# Designing a nanobody against PTS sugar transporter subunit IIB

Our target is PTS sugar transporter subunit IIB from *Intestinibaculum porci*.

Target sequence: MIKIMLCCGAGMSSSLLVTKMQQAASDMNEDVEIWANPISEVVEHPEVDVILLGPQIQYAQKSTQKIVGKDIPVINIDFRSYGRMDGASVLKAALKAYRTIHE

Starting nanobody, numbered sequentially along its chain: QVQLQESGGGLVQAGDSLRLSCTTSGSDIADYEMGWFRQAPGEEREFGASIDWGGNTYYADSVKGRFTISRDNAKNTVYLQMNSLKAEDTAVYYCAAQEEESPDSPTITNYWGQGTQVTVSS

The predicted pose of the binder on its target:
């Protein structure tokens, strides 16, 4: 089970994108756990396999990557996928990042 | 390398329209996905709209139907037409350019303008 944490700020946009990603995972038969947290809580989730940053907090990518280490990819979500709530594209990017490091 | 300059902000009344412009220099905007974000006082910067290099547009639910993003690649300019403005649209509006992901760069890079203030009175 690949554990994916989304950080894109507070509110309904994060919840909807998580729901869309969960739907896509079911459709793709991917064994994943997906949730959202504020970026400030990243150290409280050492179990995470991939961290996704919304476009509005891209500035935190380098510092977050240093905090979590090289085995947990921290990637930015592109404008198009974020604006469309394209859960499938976001999920595929997360899985690609994880598998690139662990294969 | 790419530099972005917003213009067209100002003070308007609820129900009014306003058009923002973002002019780029240092690069051809045809190579970028362009977007508008906004930040209300005390809030996080939020997505508003984007337009890809093929002209496909994407909107946040809070602005869908009221805002229209467009691009004029010949002028290196992106526009945001804002109609039926509401007090909650009051924010600093930022233009952004997103570099296309490449095989050699797994992390997407965004460039930001300095922002333009839009204030909507009741």
């Amino acid at each position: 089970m690949i554990k994916i944490m989304l950080c894109c700020g507070a509110g309904m946009s994060s919840s909807l994108l998580v729901t869309k990603m969960q739907q896509a995972a079911s459709d793709m038969n991917e064994d994943v756990e997906i949730w959202a947290n504020p970026i400030s809580e990243v150290v409280e989730h050492p179990e995470v396999d991939v961290i996704l940053l919304g476009p509005q907090i891209q500035y935190a990518q380098k510092s977050t990557q240093k905090i979590v280490g090289k085995d947990i990819p921290v990637i930015n979500i592109d404008f198009r996928s974020y604006g469309r709530m394209d859960g499938a594209s976001v999920l595929k990017a997360a899985l690609k990042a994880y598998r690139t490091i662990h294969e | 390398q790419v530099q972005l300059q917003e213009s067209g902000g100002g003070l308007v009344q609820a129900g009014d329209s306003l058009r923002l412009s973002c002019t780029t220099s240092g690069s051809d905007i045809a190579d970028y996905e362009m977007g508008w974000f906004r930040q209300a006082p005390g809030e996080e910067r939020e997505f508003g709209a984007s337009i890809d290099w093929g002209g496909n547009t994407y909107y946040a639910d809070s602005v869908k139907g009221r805002f229209t993003i467009s691009r004029d690649n010949a002028k290196n300019t992106v526009y945001l037409q804002m109609n039926s403005l509401k007090a909650e649209d009051t924010a600093v509006y930022y233009c952004a350019a997103q570099e296309e992901e490449s095989p050699d760069s797994p992390t997407i890079t965004n460039y930001w303008g300095q922002g333009t203030q839009v204030t909507v009175s009741s």

Every structure here is computed, and every verdict on binding rests on a prediction, with nothing measured.

## Trial 1

We begin by changing Gly54 to Asp in CDR2 and Ala96 to Val in CDR3. The pair outperforms the starting design in silico and becomes the running best. Position 54 makes no lasting contact either way. Position 96 rests against the target's Phe79, and valine plausibly offers that ring more nonpolar surface, though neither change is tested alone. The backbone of binder Arg45 also gains a hydrogen bond to target Gln56.

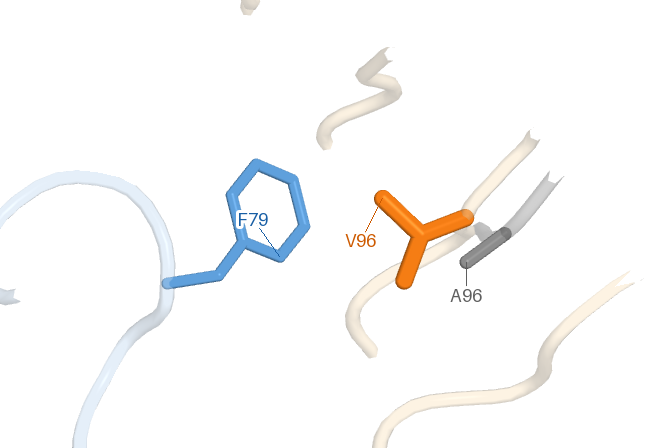
Ala96 to Val beside target Phe79, with the old side chain gray, the new one orange and the target's residues blue. The close-ups each come from a single predicted structure, whose polar contacts are dashed; the description keeps to bonds found in a majority of the models.

## Trial 2

Next come Gly35 to Asn in CDR1 and Pro106 to Leu in CDR3. This variant is expected to be a far weaker binder, so we drop it. It cannot be placed reliably on the target, leaving no new contacts to read. Gly35 only grazed target Phe79, and Pro106 had no stable partner. Crowding or an altered loop shape could be responsible.

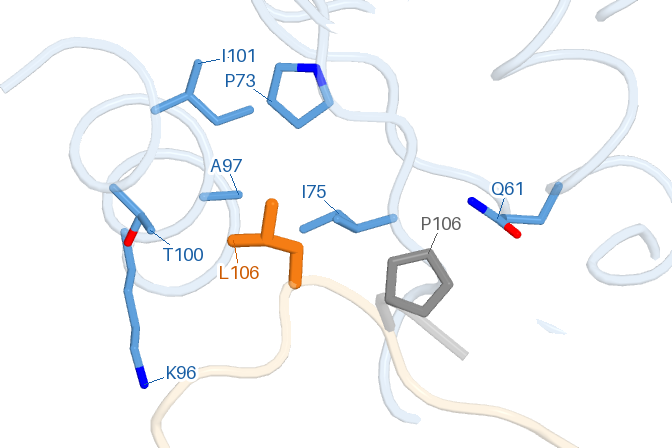
Pro106 to Leu, laid onto the earlier pose, near target Ile75, Lys96 and Ala97.

## Trial 3

Within CDR3, we change Asp104 to Val and Thr109 to Asn. The result is about level in silico, and the running best stays. The pose shifts: Val104 meets target Ile75, Asn76, Ile77 and Ala93, which the aspartate did not, and the loop forms new backbone hydrogen bonds. But binder Thr107 loses its hold on target Gln61, Ile75 and Asn76, so gains and losses may cancel. Position 109 still just brushes target Gln58.

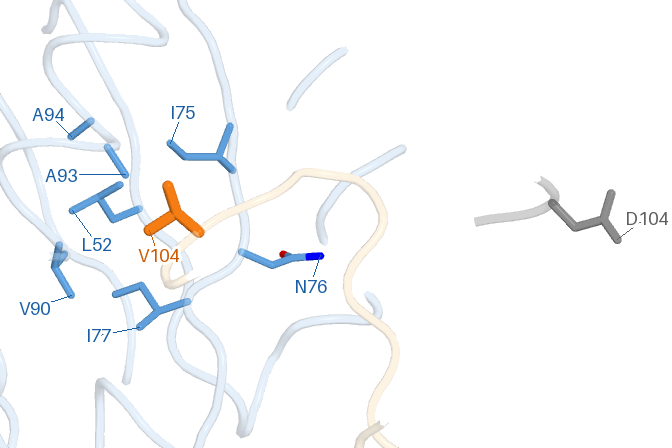
Asp104 to Val, with the old binder laid onto the new pose, near target Ile75, Asn76, Ile77 and Ala93.

## Trial 4

Now take Tyr58 to Glu in CDR2 and Ile108 to Val in CDR3. We expect a stronger binder, and both changes go forward. Tyrosine lay against target Arg84; glutamate forms a salt bridge with it and also reaches Arg80, a sensible match of charges. Val108 keeps isoleucine's backbone hydrogen bond to target Asn76 and its contact with Asp78. Nearby, binder Pro106 settles against the helix carrying target Ala93 and Lys96. Either change could be contributing.

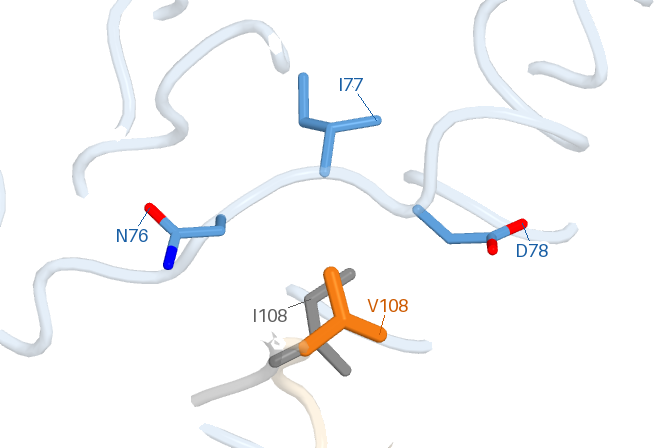
Ile108 to Val beside target Asn76, Ile77 and Asp78.

## Trial 5

With Pro106 to Arg and Val108 to Ser, both in CDR3, the design underperforms badly in silico and is set aside. No dependable pose emerges. Proline had nestled against target Ala93, Lys96 and Ala97, and valine against Asn76 and Asp78. Replacing compact nonpolar groups with polar ones, including a positive charge near that lysine, may unseat the loop.

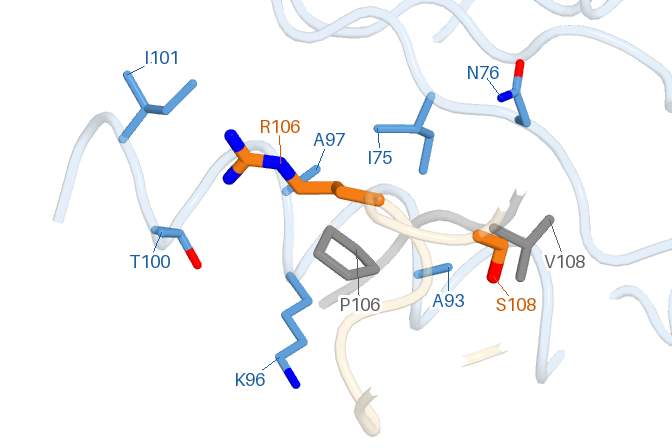
Pro106 to Arg and Val108 to Ser, laid onto the earlier pose, near target Asn76, Ala93, Lys96 and Ala97.

## Trial 6

Staying in CDR3, we try Ala97 to Ser and Thr107 to Ile. The prediction is a weaker binder, and we keep neither. Position 97 hardly reaches target Phe79 in either form. Thr107, however, touched target Ile75 and hydrogen-bonded to the Asn76 backbone. Isoleucine has no hydroxyl for that bond and only skims Ile75, a likely source of the loss.

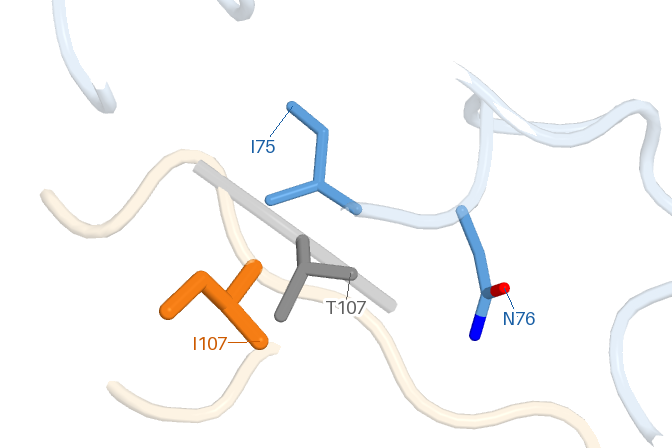
Thr107 to Ile beside target Ile75 and Asn76.

## Trial 7

What about Asp104 to Gly and Pro106 to Gly in CDR3? The variant underperforms in silico, leaving the running best in place. Position 104 keeps its backbone hydrogen bond to target Lys96, but Gly106 gives up most of proline's contact with that helix. Binder Thr107 also loses its bond to target Asn76. The glycines probably leave the loop too flexible.

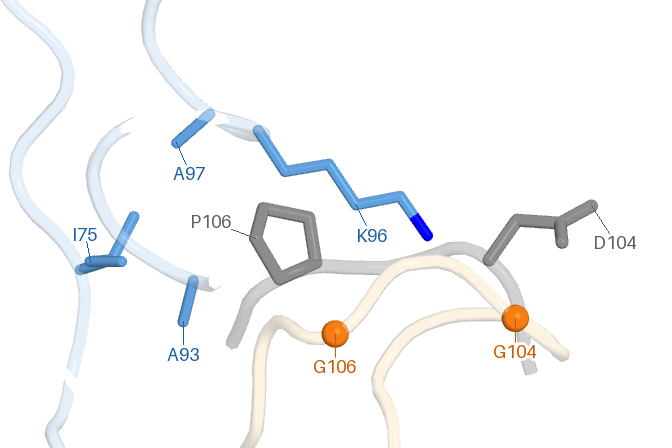
Pro106 to Gly and Asp104 to Gly near target Ile75, Ala93, Lys96 and Ala97.

## Trial 8

Changing Pro106 to Ile and Thr109 to Ile in CDR3 gives a design expected to bind about as well, and we do not adopt it. Ile106 keeps target Lys96 and Ala97 while trading Ala93 for Ile75. Position 109 remains marginal. So proline is replaceable here, apparently by another side chain that covers the same patch.

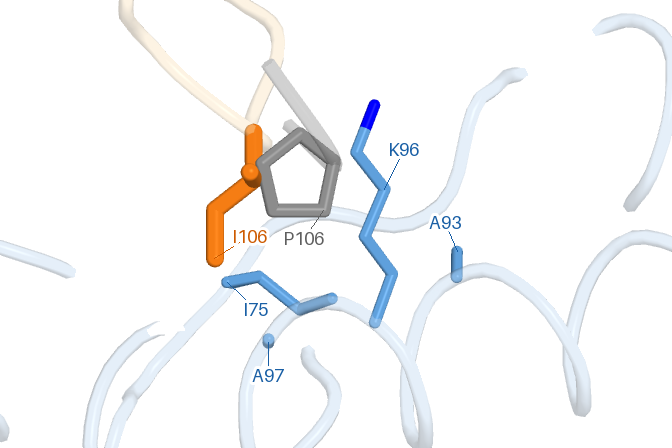
Pro106 to Ile among target Ile75, Ala93, Lys96 and Ala97.

## Trial 9

Here we pair Ser50 to Met in CDR2 with Thr109 to Phe in CDR3. The pair underperforms in silico and is discarded. Methionine extends serine's contact with target Phe79 to Arg80, while Phe109 merely grazes target Gln58 and Asn76. Meanwhile, binder Asp104 and Pro106 lose contacts with the Lys96 helix of the target. The added bulk may disturb the fit.

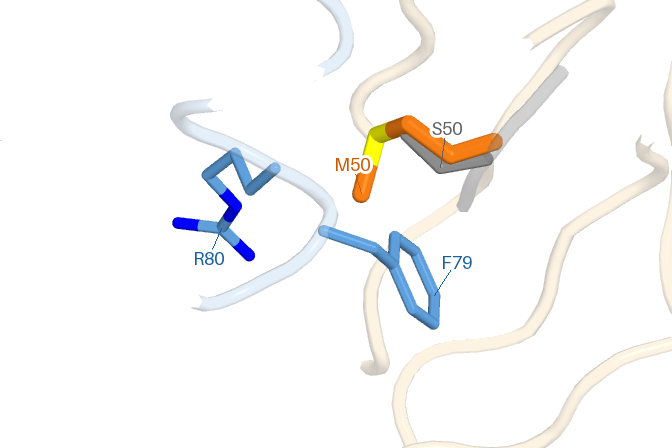
Ser50 to Met beside target Phe79 and Arg80.

## Trial 10

We turn to Ala97 to Trp and Thr107 to Glu in CDR3. A weaker binder is expected, so the running best stands. Even tryptophan scarcely touches target Phe79. Glu107 still meets target Ile75 but loses the hydrogen bond to the Asn76 backbone. As with isoleucine, this suggests the position needs a hydrogen-bond donor. Binder Glu33 also loses its salt bridge to target Arg80.

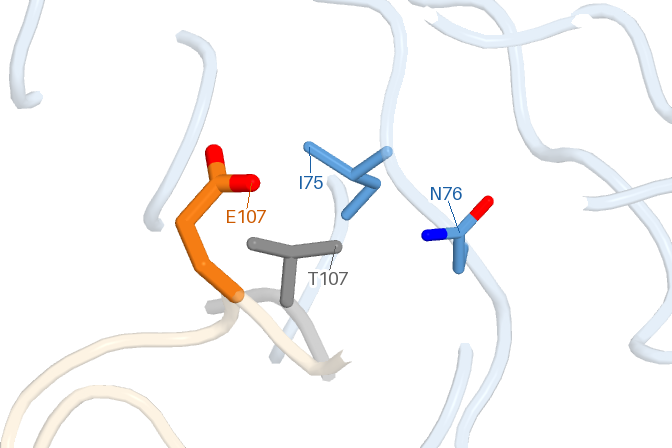
Thr107 to Glu beside target Ile75 and Asn76.

## Trial 11

Now consider Glu33 to Asp in CDR1 and Thr107 to Asn in CDR3. Together they outperform the running best in silico and replace it. Asparagine's amide can donate a hydrogen bond, and it preserves threonine's contacts with target Ile75 and Asn76. Asp33 still touches target Arg80, without the salt bridge, and remains near the like-charged Asp78. Binder Asp52 gains contact with Arg80, while binder Glu58 loses its bridge to target Arg84. These contacts do not clearly explain the gain.

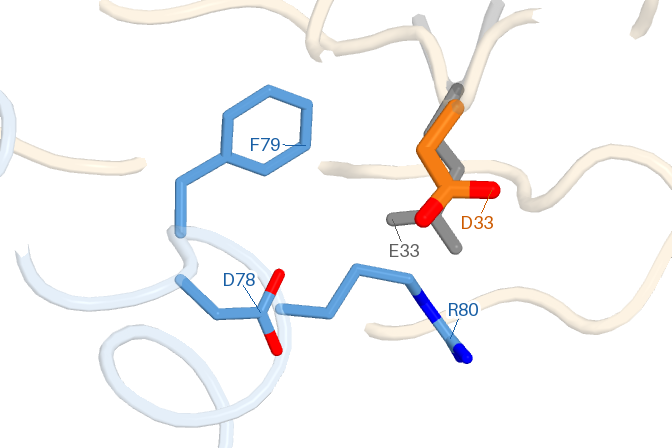
Glu33 to Asp near target Asp78, Phe79 and Arg80.

## Trial 12

This trial makes a single change, Gln98 to Asn in CDR3. It is expected to weaken binding, and we keep glutamine. Gln98 lay against target Asp78 and Phe79, hydrogen-bonding to the aspartate and to the phenylalanine's backbone. Asparagine retains only the nonbonded contact with Phe79. The same amide, one carbon shorter, seems unable to reach, and new bonds elsewhere do not compensate.

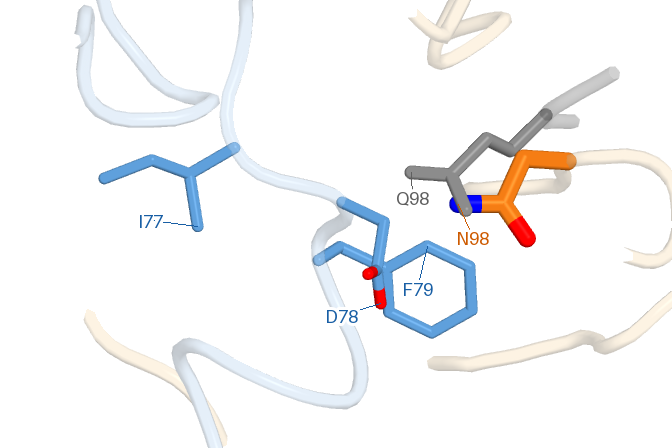
Gln98 to Asn beside target Ile77, Asp78 and Phe79.

## Trial 13

Next we change Asn107 to Arg and Val108 to Thr in CDR3. The design underperforms by a wide margin in silico and goes no further. Arg107 abandons target Ile75 and Asn76 to bond with Gln65, so a donor apparently must also be short. Thr108 keeps its backbone bond to target Asn76 but otherwise touches only Asp78. Both changes may loosen the loop's hold on this strand.

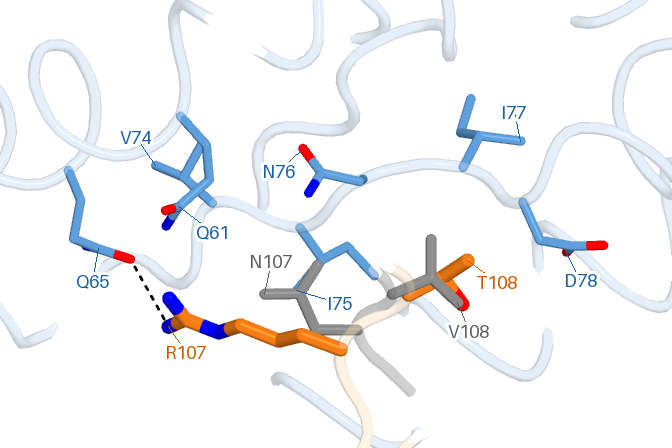
Asn107 to Arg and Val108 to Thr near target Gln65, Ile75, Asn76 and Asp78.

## Trial 14

Thr57 to Asp in CDR2 comes with Asn110 to Lys in CDR3. We expect a much weaker binder and retain neither. Position 57 loses a faint contact with target Arg80. Lys110 reaches beyond asparagine's partner, target Gln58, to Pro55, Asp78 and Phe79, and bonds to Asn76 and Ile77. Yet binder Val108 loses its backbone bond to Asn76. Tucking a charge in here may cost more than the new contacts repay.

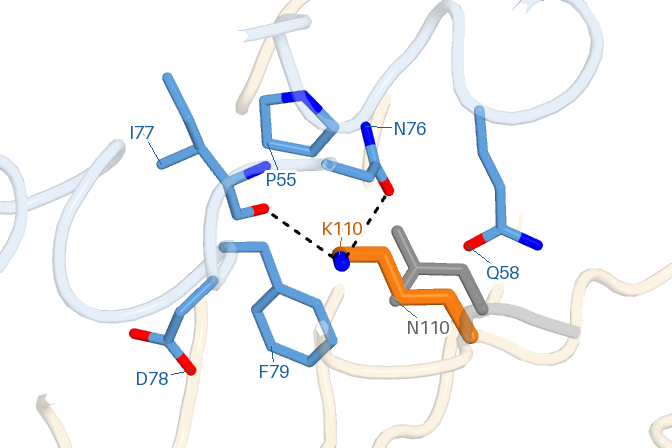
Asn110 to Lys among target Pro55, Gln58, Asn76, Ile77, Asp78 and Phe79.

## Trial 15

With Glu58 to Asp in CDR2 and Thr109 to Asn in CDR3, performance in silico is essentially unchanged, as is the running best. Asp58 forms salt bridges with target Arg80 and Arg84, where glutamate bridged only Arg80. Asn109 drifts clear of target Gln58, and binder Asn110 loses its backbone bond there. Either acid seems acceptable beside the arginines.

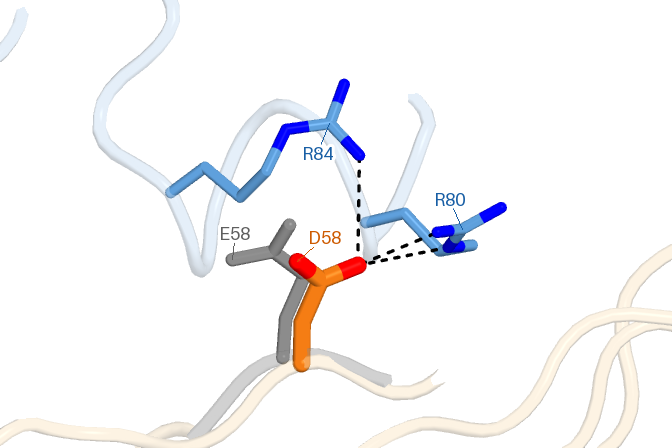
Glu58 to Asp beside target Arg80 and Arg84.

## Trial 16

We now change Asn110 to Leu in CDR3, on its own. It is expected to be a stronger binder and becomes the running best. Leucine keeps asparagine's contact and backbone hydrogen bond with target Gln58, and adds Pro55 and Phe79. Those nonpolar rings plausibly suit an uncharged, greasy side chain, and this time we can credit the change itself.

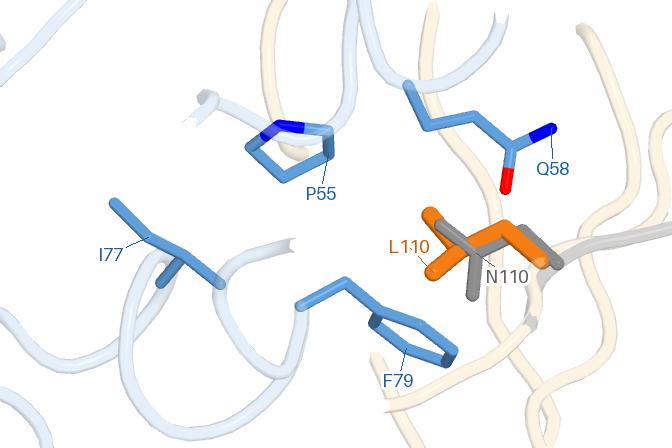
Asn110 to Leu among target Pro55, Gln58, Ile77 and Phe79.

## Trial 17

Take Ser105 to Pro and Leu110 to Thr, both in CDR3. This pair underperforms sharply in silico and is dropped. Pro105 finds target Ala97 and Thr100, which serine did not, but its neighbors lose contacts with that helix. Thr110 hydrogen-bonds to target Gln58 while giving up Pro55 and Phe79. Losing that nonpolar cover probably hurts, though the proline may share the blame.

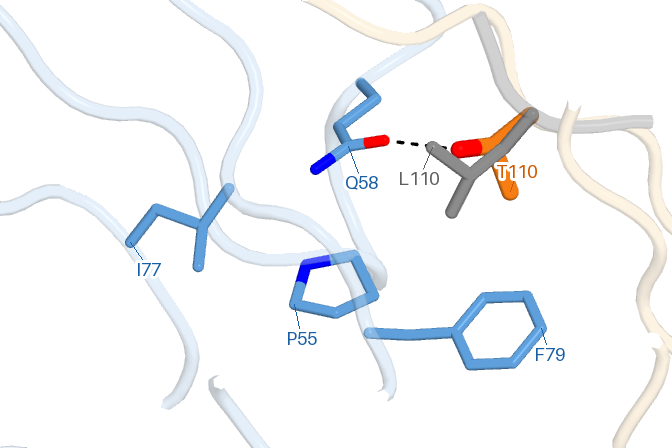
Leu110 to Thr near target Pro55, Gln58, Ile77 and Phe79.

## Trial 18

We try Asp104 to Glu and Leu110 to Phe in CDR3. The variant is expected to be a weaker binder, so the running best holds. Glu104 preserves the backbone bond to target Lys96. Phe110 keeps leucine's neighbors and adds target Asn76 and Asp78, but loses the backbone bond to Gln58. The ring may be too large, although the glutamate's effect cannot be separated.

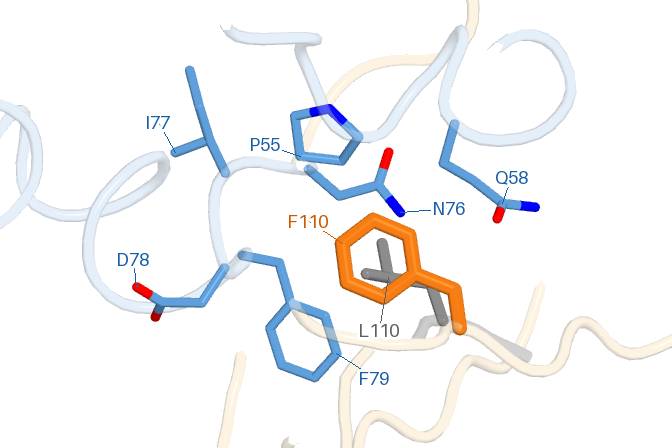
Leu110 to Phe among target Pro55, Gln58, Asn76, Asp78 and Phe79.

## The overall best design

The design from trial 16 is our best, with a confidently modelled interface, and it far outperforms the start in silico. It carries Glu33 to Asp, Gly54 to Asp, Tyr58 to Glu, Ala96 to Val, Thr107 to Asn, Ile108 to Val and Asn110 to Leu.

Final sequence: QVQLQESGGGLVQAGDSLRLSCTTSGSDIADYDMGWFRQAPGEEREFGASIDWDGNTEYADSVKGRFTISRDNAKNTVYLQMNSLKAEDTAVYYCVAQEEESPDSPNVTLYWGQGTQVTVSS

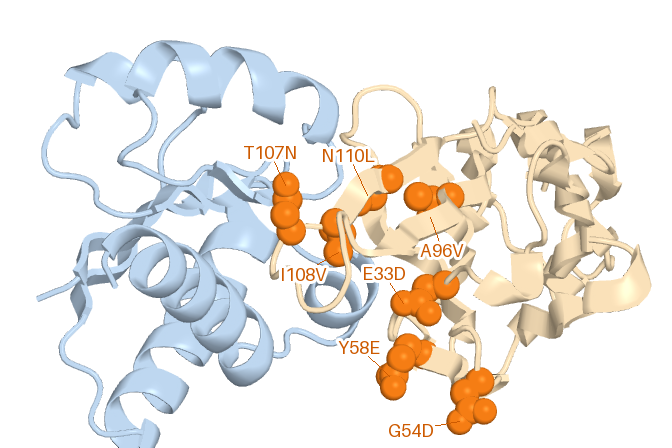
The final complex, with the target pale blue, the binder pale orange and side chains that differ from the start as orange spheres.

## What this target wants

The predictions favor nonpolar cover around target Phe79 and Pro55, supplied by binder Phe37, Val96 and Leu110. At 110, medium-sized leucine does best. Beside it in the interface, binder Gln98 has the length to hydrogen-bond with target Asp78 and the Phe79 backbone.

Along the target's Ile75 and Asn76 strand, they favor a short hydrogen-bond donor at binder position 107, asparagine or threonine, followed by valine at 108. Proline or isoleucine at 106 covers the neighboring helix. Facing target Arg80 and Arg84, they favor acidic residues at binder positions 33, 52 and 58.

The choices to avoid are a shortened side chain at 98, a long or nonpolar one at 107, polar ones at 108, glycine or arginine at 106, and lysine, threonine or phenylalanine at 110. Most were tried in pairs, so those individual verdicts remain inferences. Extra contacts bring little predicted benefit when they come at the expense of the hydrogen bonds that seat CDR3.